# Nanobody variants against ribonuclease T1

The target is ribonuclease T1: MLGSKVLPAVFLAALSVLQVSAEDCVATCGSVCYWQEDIDEAVAAGYKLHQEGQTVGSNDYPHQYNNYEGFDFPGAAPYYEWPILSSYDAYDGGSPGADRVVFNDGGDFQAAITHTGASGNNFVACT

The starting nanobody and first parent, numbered sequentially along its chain: QVQLVESGGGLVQPGGSLRLSCAASGFTFLFYAMNWVRQPPGKGLEWVSGIRSFTGYTVYADSVEGRFTIIRDNDKKMVYLQMTSLKTEDTAVYYCAKDLGRRGSRNEVYVTHEGQGTQVTVSS

Predicted complex (target, then binder):
Amino acid sequence: MLGSKVLPAVFLAALSVLQVSAEDCVATCGSVCYWQEDIDEAVAAGYKLHQEGQTVGSNDYPHQYNNYEGFDFPGAAPYYEWPILSSYDAYDGGSPGADRVVFNDGGDFQAAITHTGASGNNFVACT
Amino acid sequence: QVQLVESGGGLVQPGGSLRLSCAASGFTFLFYAMNWVRQPPGKGLEWVSGIRSFTGYTVYADSVEGRFTIIRDNDKKMVYLQMTSLKTEDTAVYYCAKDLGRRGSRNEVYVTHEGQGTQVTVSS
């Protein structure tokens, strides 16, 4: 059966969606569950801007990630970080939130990382 | 302000085809997943299909899988719905909708639709 809906205050409706496979979280950052398609979309967005030499937002994403935390990434440096949003919209230059995808110069996903549960500006790996 | 203008609806016989169009403006189209939703006569809205911007990943309601194709053109800020093998139960007002990104559950998305929609009537 369909889930409950909250109608938008200004527009006609929130609606039920029937066709989504049950999916496990590929990454959980704090309490936020990201599906494979969320990760793929974020990496594709960040990598496209990287290839074009473009950035968005006041912190100029995507930008190089130096891996001072020492994560064991599967691919070679250099690495870049790009926000992945708990709203599941693509990052478009607003508040970056706590969560990032990391990709390398070939556009290969390395990890999801988050400020949630880390001290200061540090990251921990999403689980 | 977000504007979504749907067109391409009409009267068609069962088994026929139509292509719906949606022109988008007033938001950064590239950064949002887009959807088609529909409202059958006397019923609530139901989700039809969605498409991601960067991967191009598409998803369809079971009732339309294999018959409908969602397409987007980011340069022109257009979304299309190619409908084939139309059935009488496809009769509805069709709306293009900007994805809000939130999920209430694994089988739900929330969308905002802004336009008047376009009427599709499938009748013998």

All structures and binding outcomes here are computed, not measured.

## Trial 1

How do Y57R, R106P and T112S affect the nanobody?

Result: The variant scores far below the parent. In the parent, Tyr57 rests against target Glu37, Arg106 touches target Trp35 and hydrogen-bonds to the Glu23 backbone, and Thr112 grazes target Phe11. The variant cannot be placed reliably, so the damaging mutation is unclear.

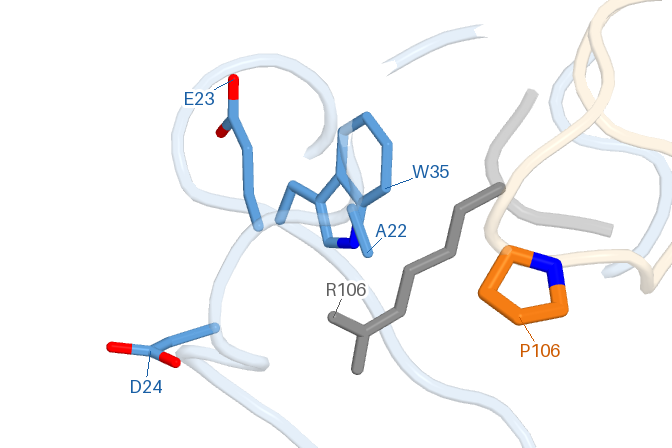
R106P near target Glu23 and Trp35, with the old side chain gray, the new one orange and target residues blue. Dashes in these pictures mark polar contacts in a single prediction; a bond that most other predictions lack is treated as absent in the text.

## Trial 2

What if Y57R and R106P come with R52K instead?

Result: By the model, binding is less likely. The parent's Arg52 forms salt bridges with target Glu37 and Asp38. Lysine keeps the charge but may span these acids less well than arginine's broad tip. With no dependable pose and other mutations present, that remains a guess.

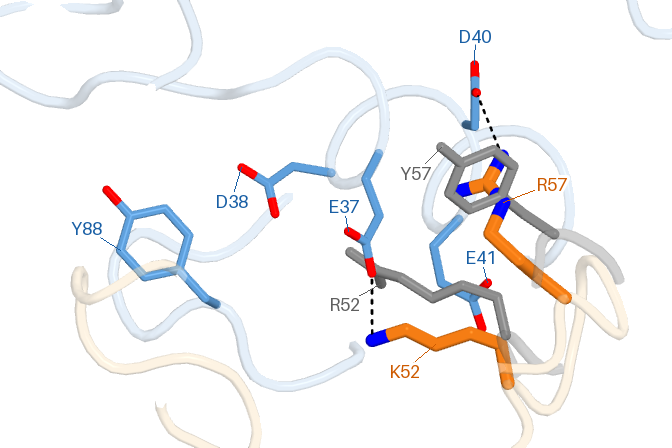
R52K and Y57R near target Glu37, Asp38 and Glu41.

## Trial 3

What comes of Y57F, R103K and N107W?

Result: This design scores above the parent and replaces it. The nanobody shifts, and Phe57 lies against target Glu37 as tyrosine did, so that contact needs no hydroxyl. Lys103 gains a faint touch on target Tyr88. Trp107 brushes only target Val17, whereas asparagine also skimmed its neighbors. These small changes do not explain the gain.

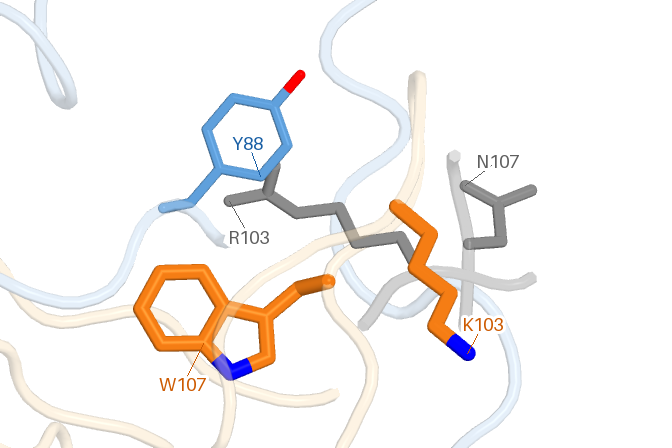
N107W and R103K with target Tyr88, the old binder laid onto the new pose.

## Trial 4

How does the new parent respond to Y32W, R102K and R106Y?

Result: It becomes less likely to bind, by the model. Arg102 makes a salt bridge with target Asp38, hydrogen-bonds to the Cys33 backbone and lies against Trp35 and Tyr88. In the shifted pose, Lys102 only grazes Tyr88. Trp32 sits closer against target Asp89, while position 106 trades a light touch on target Trp35 for one on Leu18. Losing Arg102's network is a plausible cause.

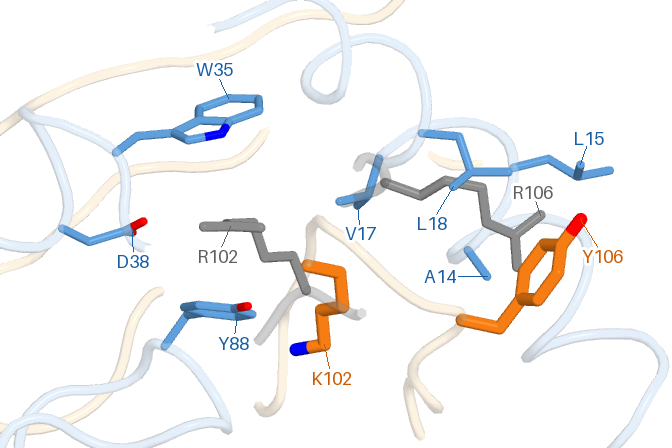
R102K and R106Y near target Leu18, Trp35, Asp38 and Tyr88.

## Trial 5

What happens with the reversions K103R and W107N?

Result: The model rates binding more likely, and this becomes the parent. The pose moves, Arg103 settles against target Trp35, and Asn107 has no lasting contact. Arginine's flat tip may suit that aromatic ring. Only Y57F now differs from the start, so phenylalanine earns the credit for the net gain.

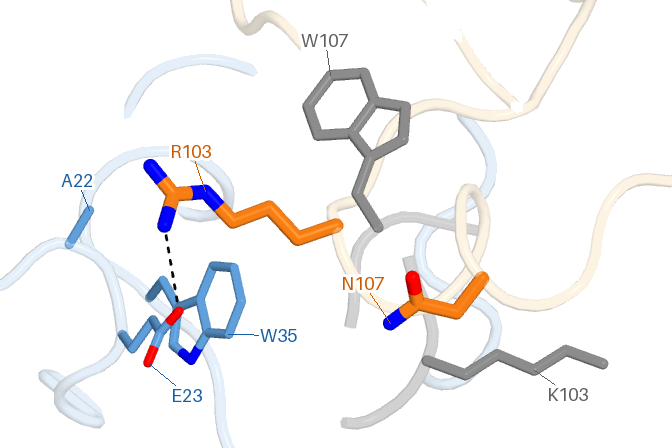
W107N and K103R near target Glu23 and Trp35, the old binder laid onto the new pose.

## Trial 6

Where do F54Y and G101Y leave the design?

Result: It scores far below the parent. Phe54 nestles against target Glu41, Ala44, Ala45 and Lys48 on a helix, while Gly101 has no stable contact. A hydroxyl may fit poorly against the alanines, or replacing glycine may strain the binder's loop. No trustworthy pose emerges to settle this.

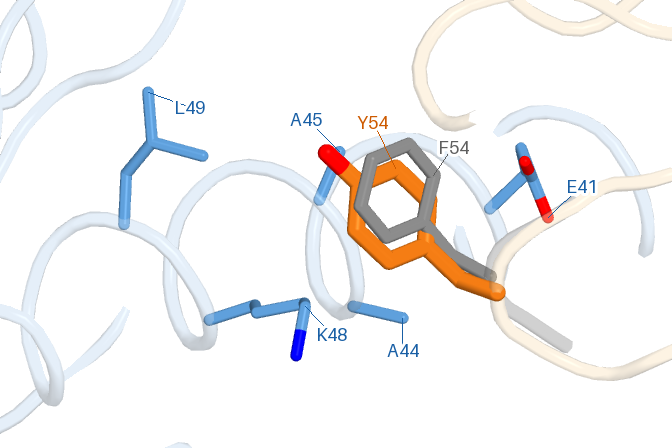
F54Y near target Glu41, Ala44, Ala45 and Lys48, the variant laid onto the earlier pose.

## Trial 7

And if F54Y is paired with S53F?

Result: Binding is predicted to be much less likely, and the variant's position is uncertain. The parent's Ser53 and Phe54 both hydrogen-bond to target Glu41 through their backbones, an arrangement that extra bulk could disturb. Both Tyr54 variants fare badly, though neither tests it alone.

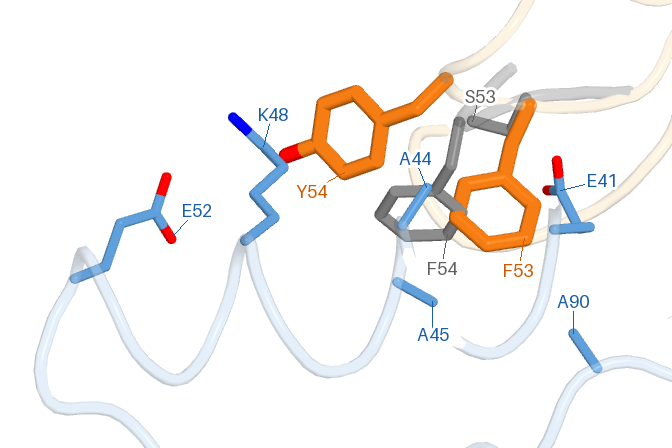
F54Y and S53F near target Glu41, Ala45 and Ala90, the variant laid onto the earlier pose.

## Trial 8

What is the effect of S53A with F57R?

Result: The pair scores far below the parent. Ala53 keeps the backbone hydrogen bond to target Glu41. Arg57 stays against target Glu37 and adds salt bridges to it and Asp40, and Thr112 gains contact with target Leu12. However, Arg52 loses its bridge to target Asp38. Neighboring arginines may compete for the acidic patch, so new salt bridges need not help.

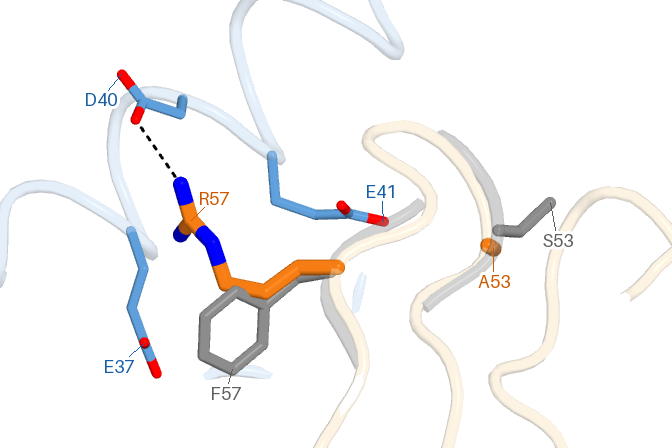
F57R and S53A near target Glu37, Asp40 and Glu41, the old binder laid onto the new pose.

## Trial 9

How do F31M, T55Y and R102L fare?

Result: The model finds binding far less likely and settles on no clear pose. In the parent, Phe31 touches target Asp92, Thr55 hydrogen-bonds to target Glu41 through side chain and backbone, and Arg102 pairs with target Asp38. Leucine cannot form that salt bridge, and tyrosine is probably too long to mimic threonine.

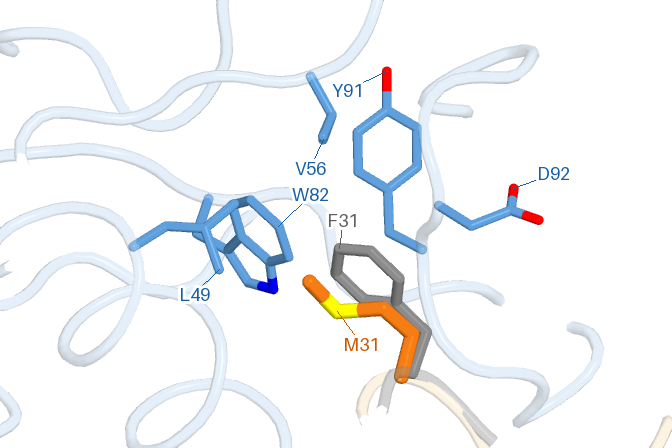
F31M near target Leu49, Val56 and Asp92, the variant laid onto the earlier pose.

## Trial 10

What do A33P, F57Y and R106P do together?

Result: They put the variant far below the parent. The pose shifts, with Tyr57 keeping the contact with target Glu37 and adding a hydrogen bond to Asp40. Positions 33 and 106 have no persistent contact before or after, so their contacts offer no explanation. The prolines may distort the binder's loops, and F57Y undoes a favorable mutation.

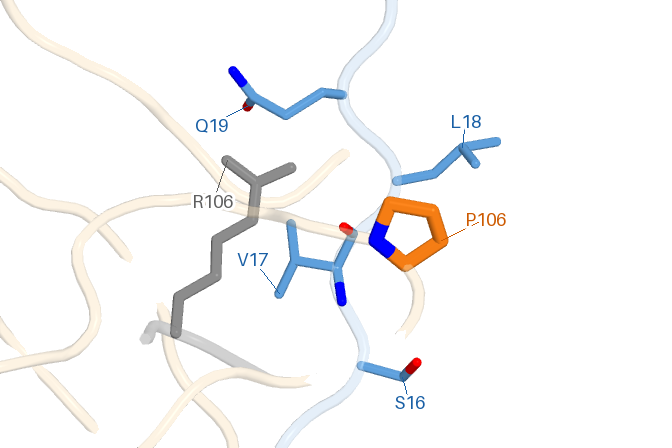
R106P near target Ser16, Val17 and Leu18, the old binder laid onto the new pose.

## Trial 11

What about T55R, F57V and R102E?

Result: This variant is much less likely to bind, by the model, and has no reliable placement. Arginine removes the Thr55 hydroxyl that bonds to target Glu41, and valine offers target Glu37 less surface than Phe57. Glu102 puts a negative charge where arginine paired with target Asp38. Any of these could contribute.

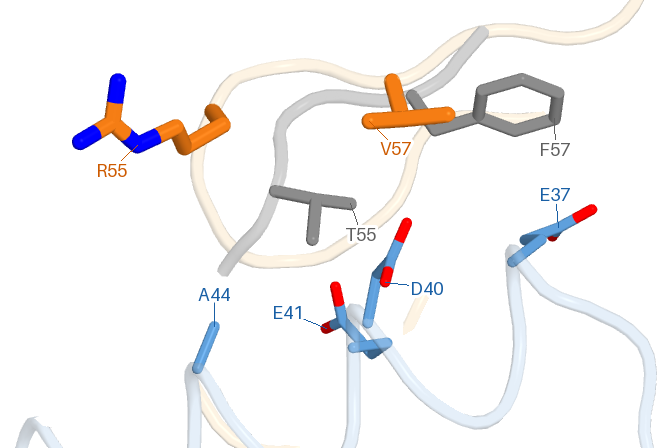
T55R and F57V near target Glu37, Asp40 and Glu41, the variant laid onto the earlier pose.

## Trial 12

How does F57R perform alongside Y110S?

Result: The design scores below the parent. In a shifted pose, Arg57 keeps the contact with target Glu37 and adds a salt bridge to it. Neither residue at 110 touches the target steadily. Every Arg57 variant has lost ground, always with other mutations, which suggests that matching charge here is not enough.

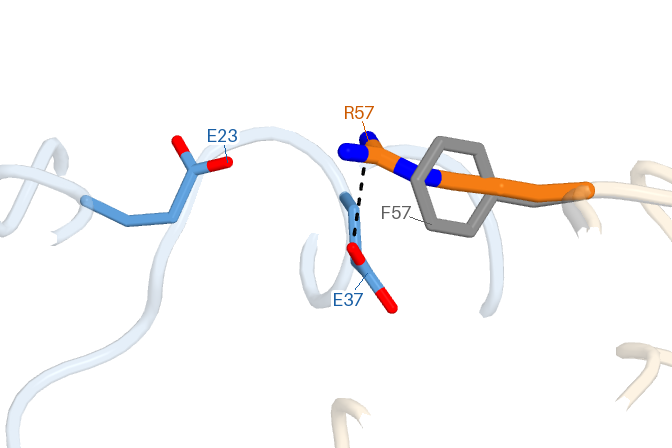
F57R near target Glu23 and Glu37, the old binder laid onto the new pose.

## Trial 13

What follows from R52H, T55K and F57R?

Result: Predicted binding becomes far less likely, with no convincing pose. All these positions face the target's acidic helix in the parent. Histidine, shorter and mostly neutral, probably cannot reproduce Arg52's bridges to target Glu37 and Asp38. Lysine lacks the short hydroxyl reach of Thr55 to target Glu41.

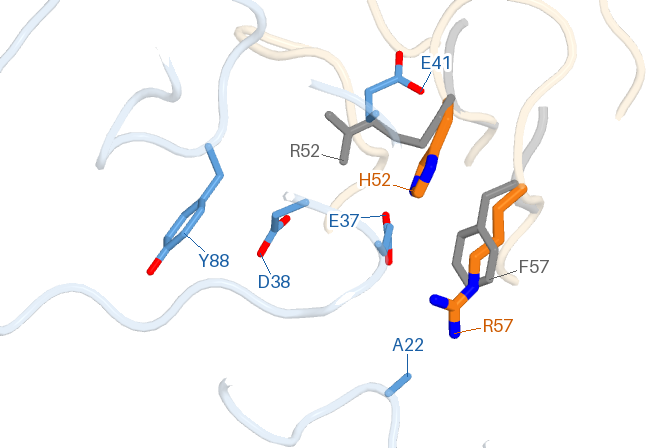
R52H and F57R near target Glu37, Asp38 and Glu41, the variant laid onto the earlier pose.

## Trial 14

How do L30M and T112S compare with the parent?

Result: The variant scores above it and becomes the parent. Leu30 rests on target Lys48, whereas flexible Met30 lightly brushes Lys48 and Leu49. The smaller Ser112 just reaches target Phe11 and Leu12, where threonine had no steady contact. The fit may be easier, but such faint contacts single out neither mutation.

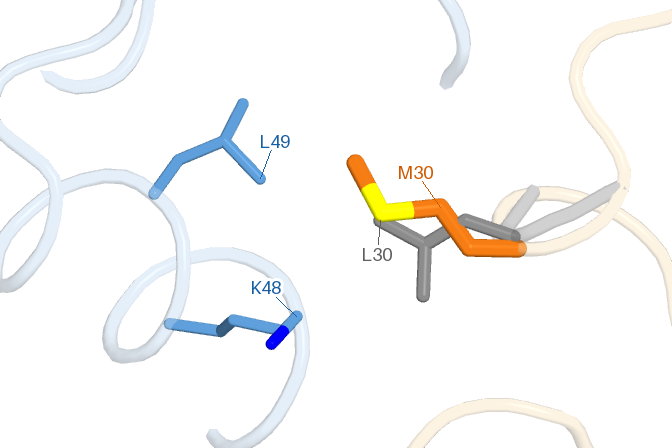
L30M near target Lys48 and Leu49, the old binder laid onto the new pose.

## Trial 15

What happens when M30L is combined with R106P?

Result: By the model, binding is far less likely. In this parent, Arg106 forms salt bridges with target Glu37 and Asp38 and lies against Trp35 and Tyr88. Pro106 only skims target Val20, Ala22 and Trp35, while Leu30 returns to target Lys48. As the pose shifts, binder Trp47 trades target Leu15 and Val17 for Leu18, and Arg102 loses its backbone hydrogen bond with target Ser87. Losing Arg106 is the likelier cause, though it is not tested alone.

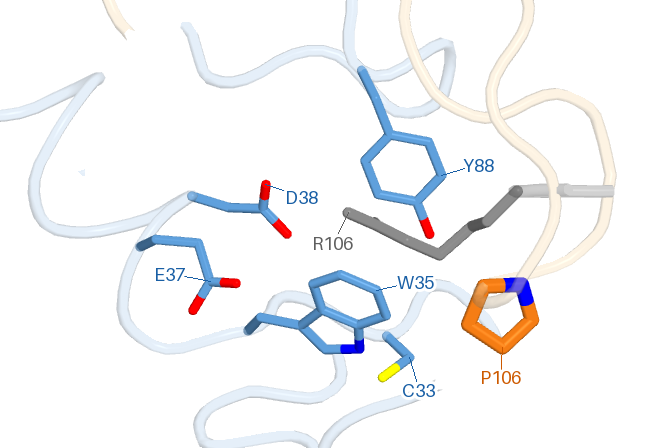
R106P near target Trp35, Glu37, Asp38 and Tyr88.

## What does this target want from a binder?

The best design comes from trial 14, carries L30M, Y57F and T112S, and scores far above the start: QVQLVESGGGLVQPGGSLRLSCAASGFTFMFYAMNWVRQPPGKGLEWVSGIRSFTGFTVYADSVEGRFTIIRDNDKKMVYLQMTSLKTEDTAVYYCAKDLGRRGSRNEVYVSHEGQGTQVTVSS

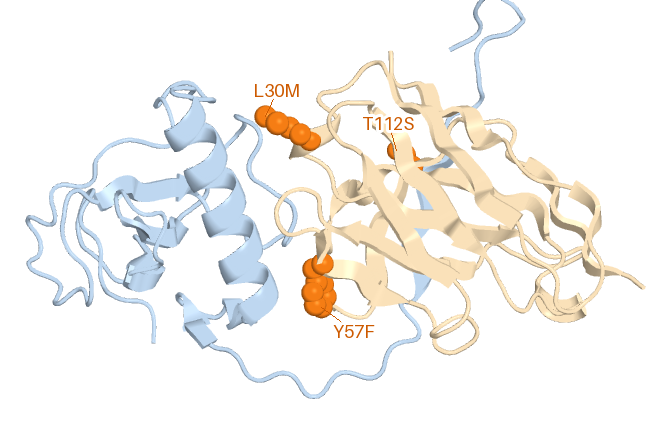
The whole final complex, target pale blue and binder pale orange, with side chains that differ from the start as orange spheres.

In this confidently modelled interface, the predictions favor arginines at binder positions 52 and 106 to pair with target Glu37 and Asp38. The backbone of binder residues 53 to 55 holds target Glu41, helped by Thr55's small, hydroxyl-bearing side chain. Phenylalanine suits positions 54 and 57 along that helix, and Y57F is the only mutation whose benefit is isolated.

Around this core, binder Phe31 covers target Leu49, Val56 and Asp92, Tyr32 hydrogen-bonds to Asp92, and Arg102 lies against target Tyr88. The binder's hydrophobic Val37 and Trp47 meet target Leu15. Binder residues 107, 109, 111 and 113 pair backbone to backbone with target Val17, Leu15, Ala13 and Phe11. Met30 and Ser112 are favored as a pair.

The predictions disfavor variants with proline at 106, arginine at 57, bulkier side chains at 53 to 55, or replacements for Arg52 or Arg102, though each of these cautions rests on combined mutations.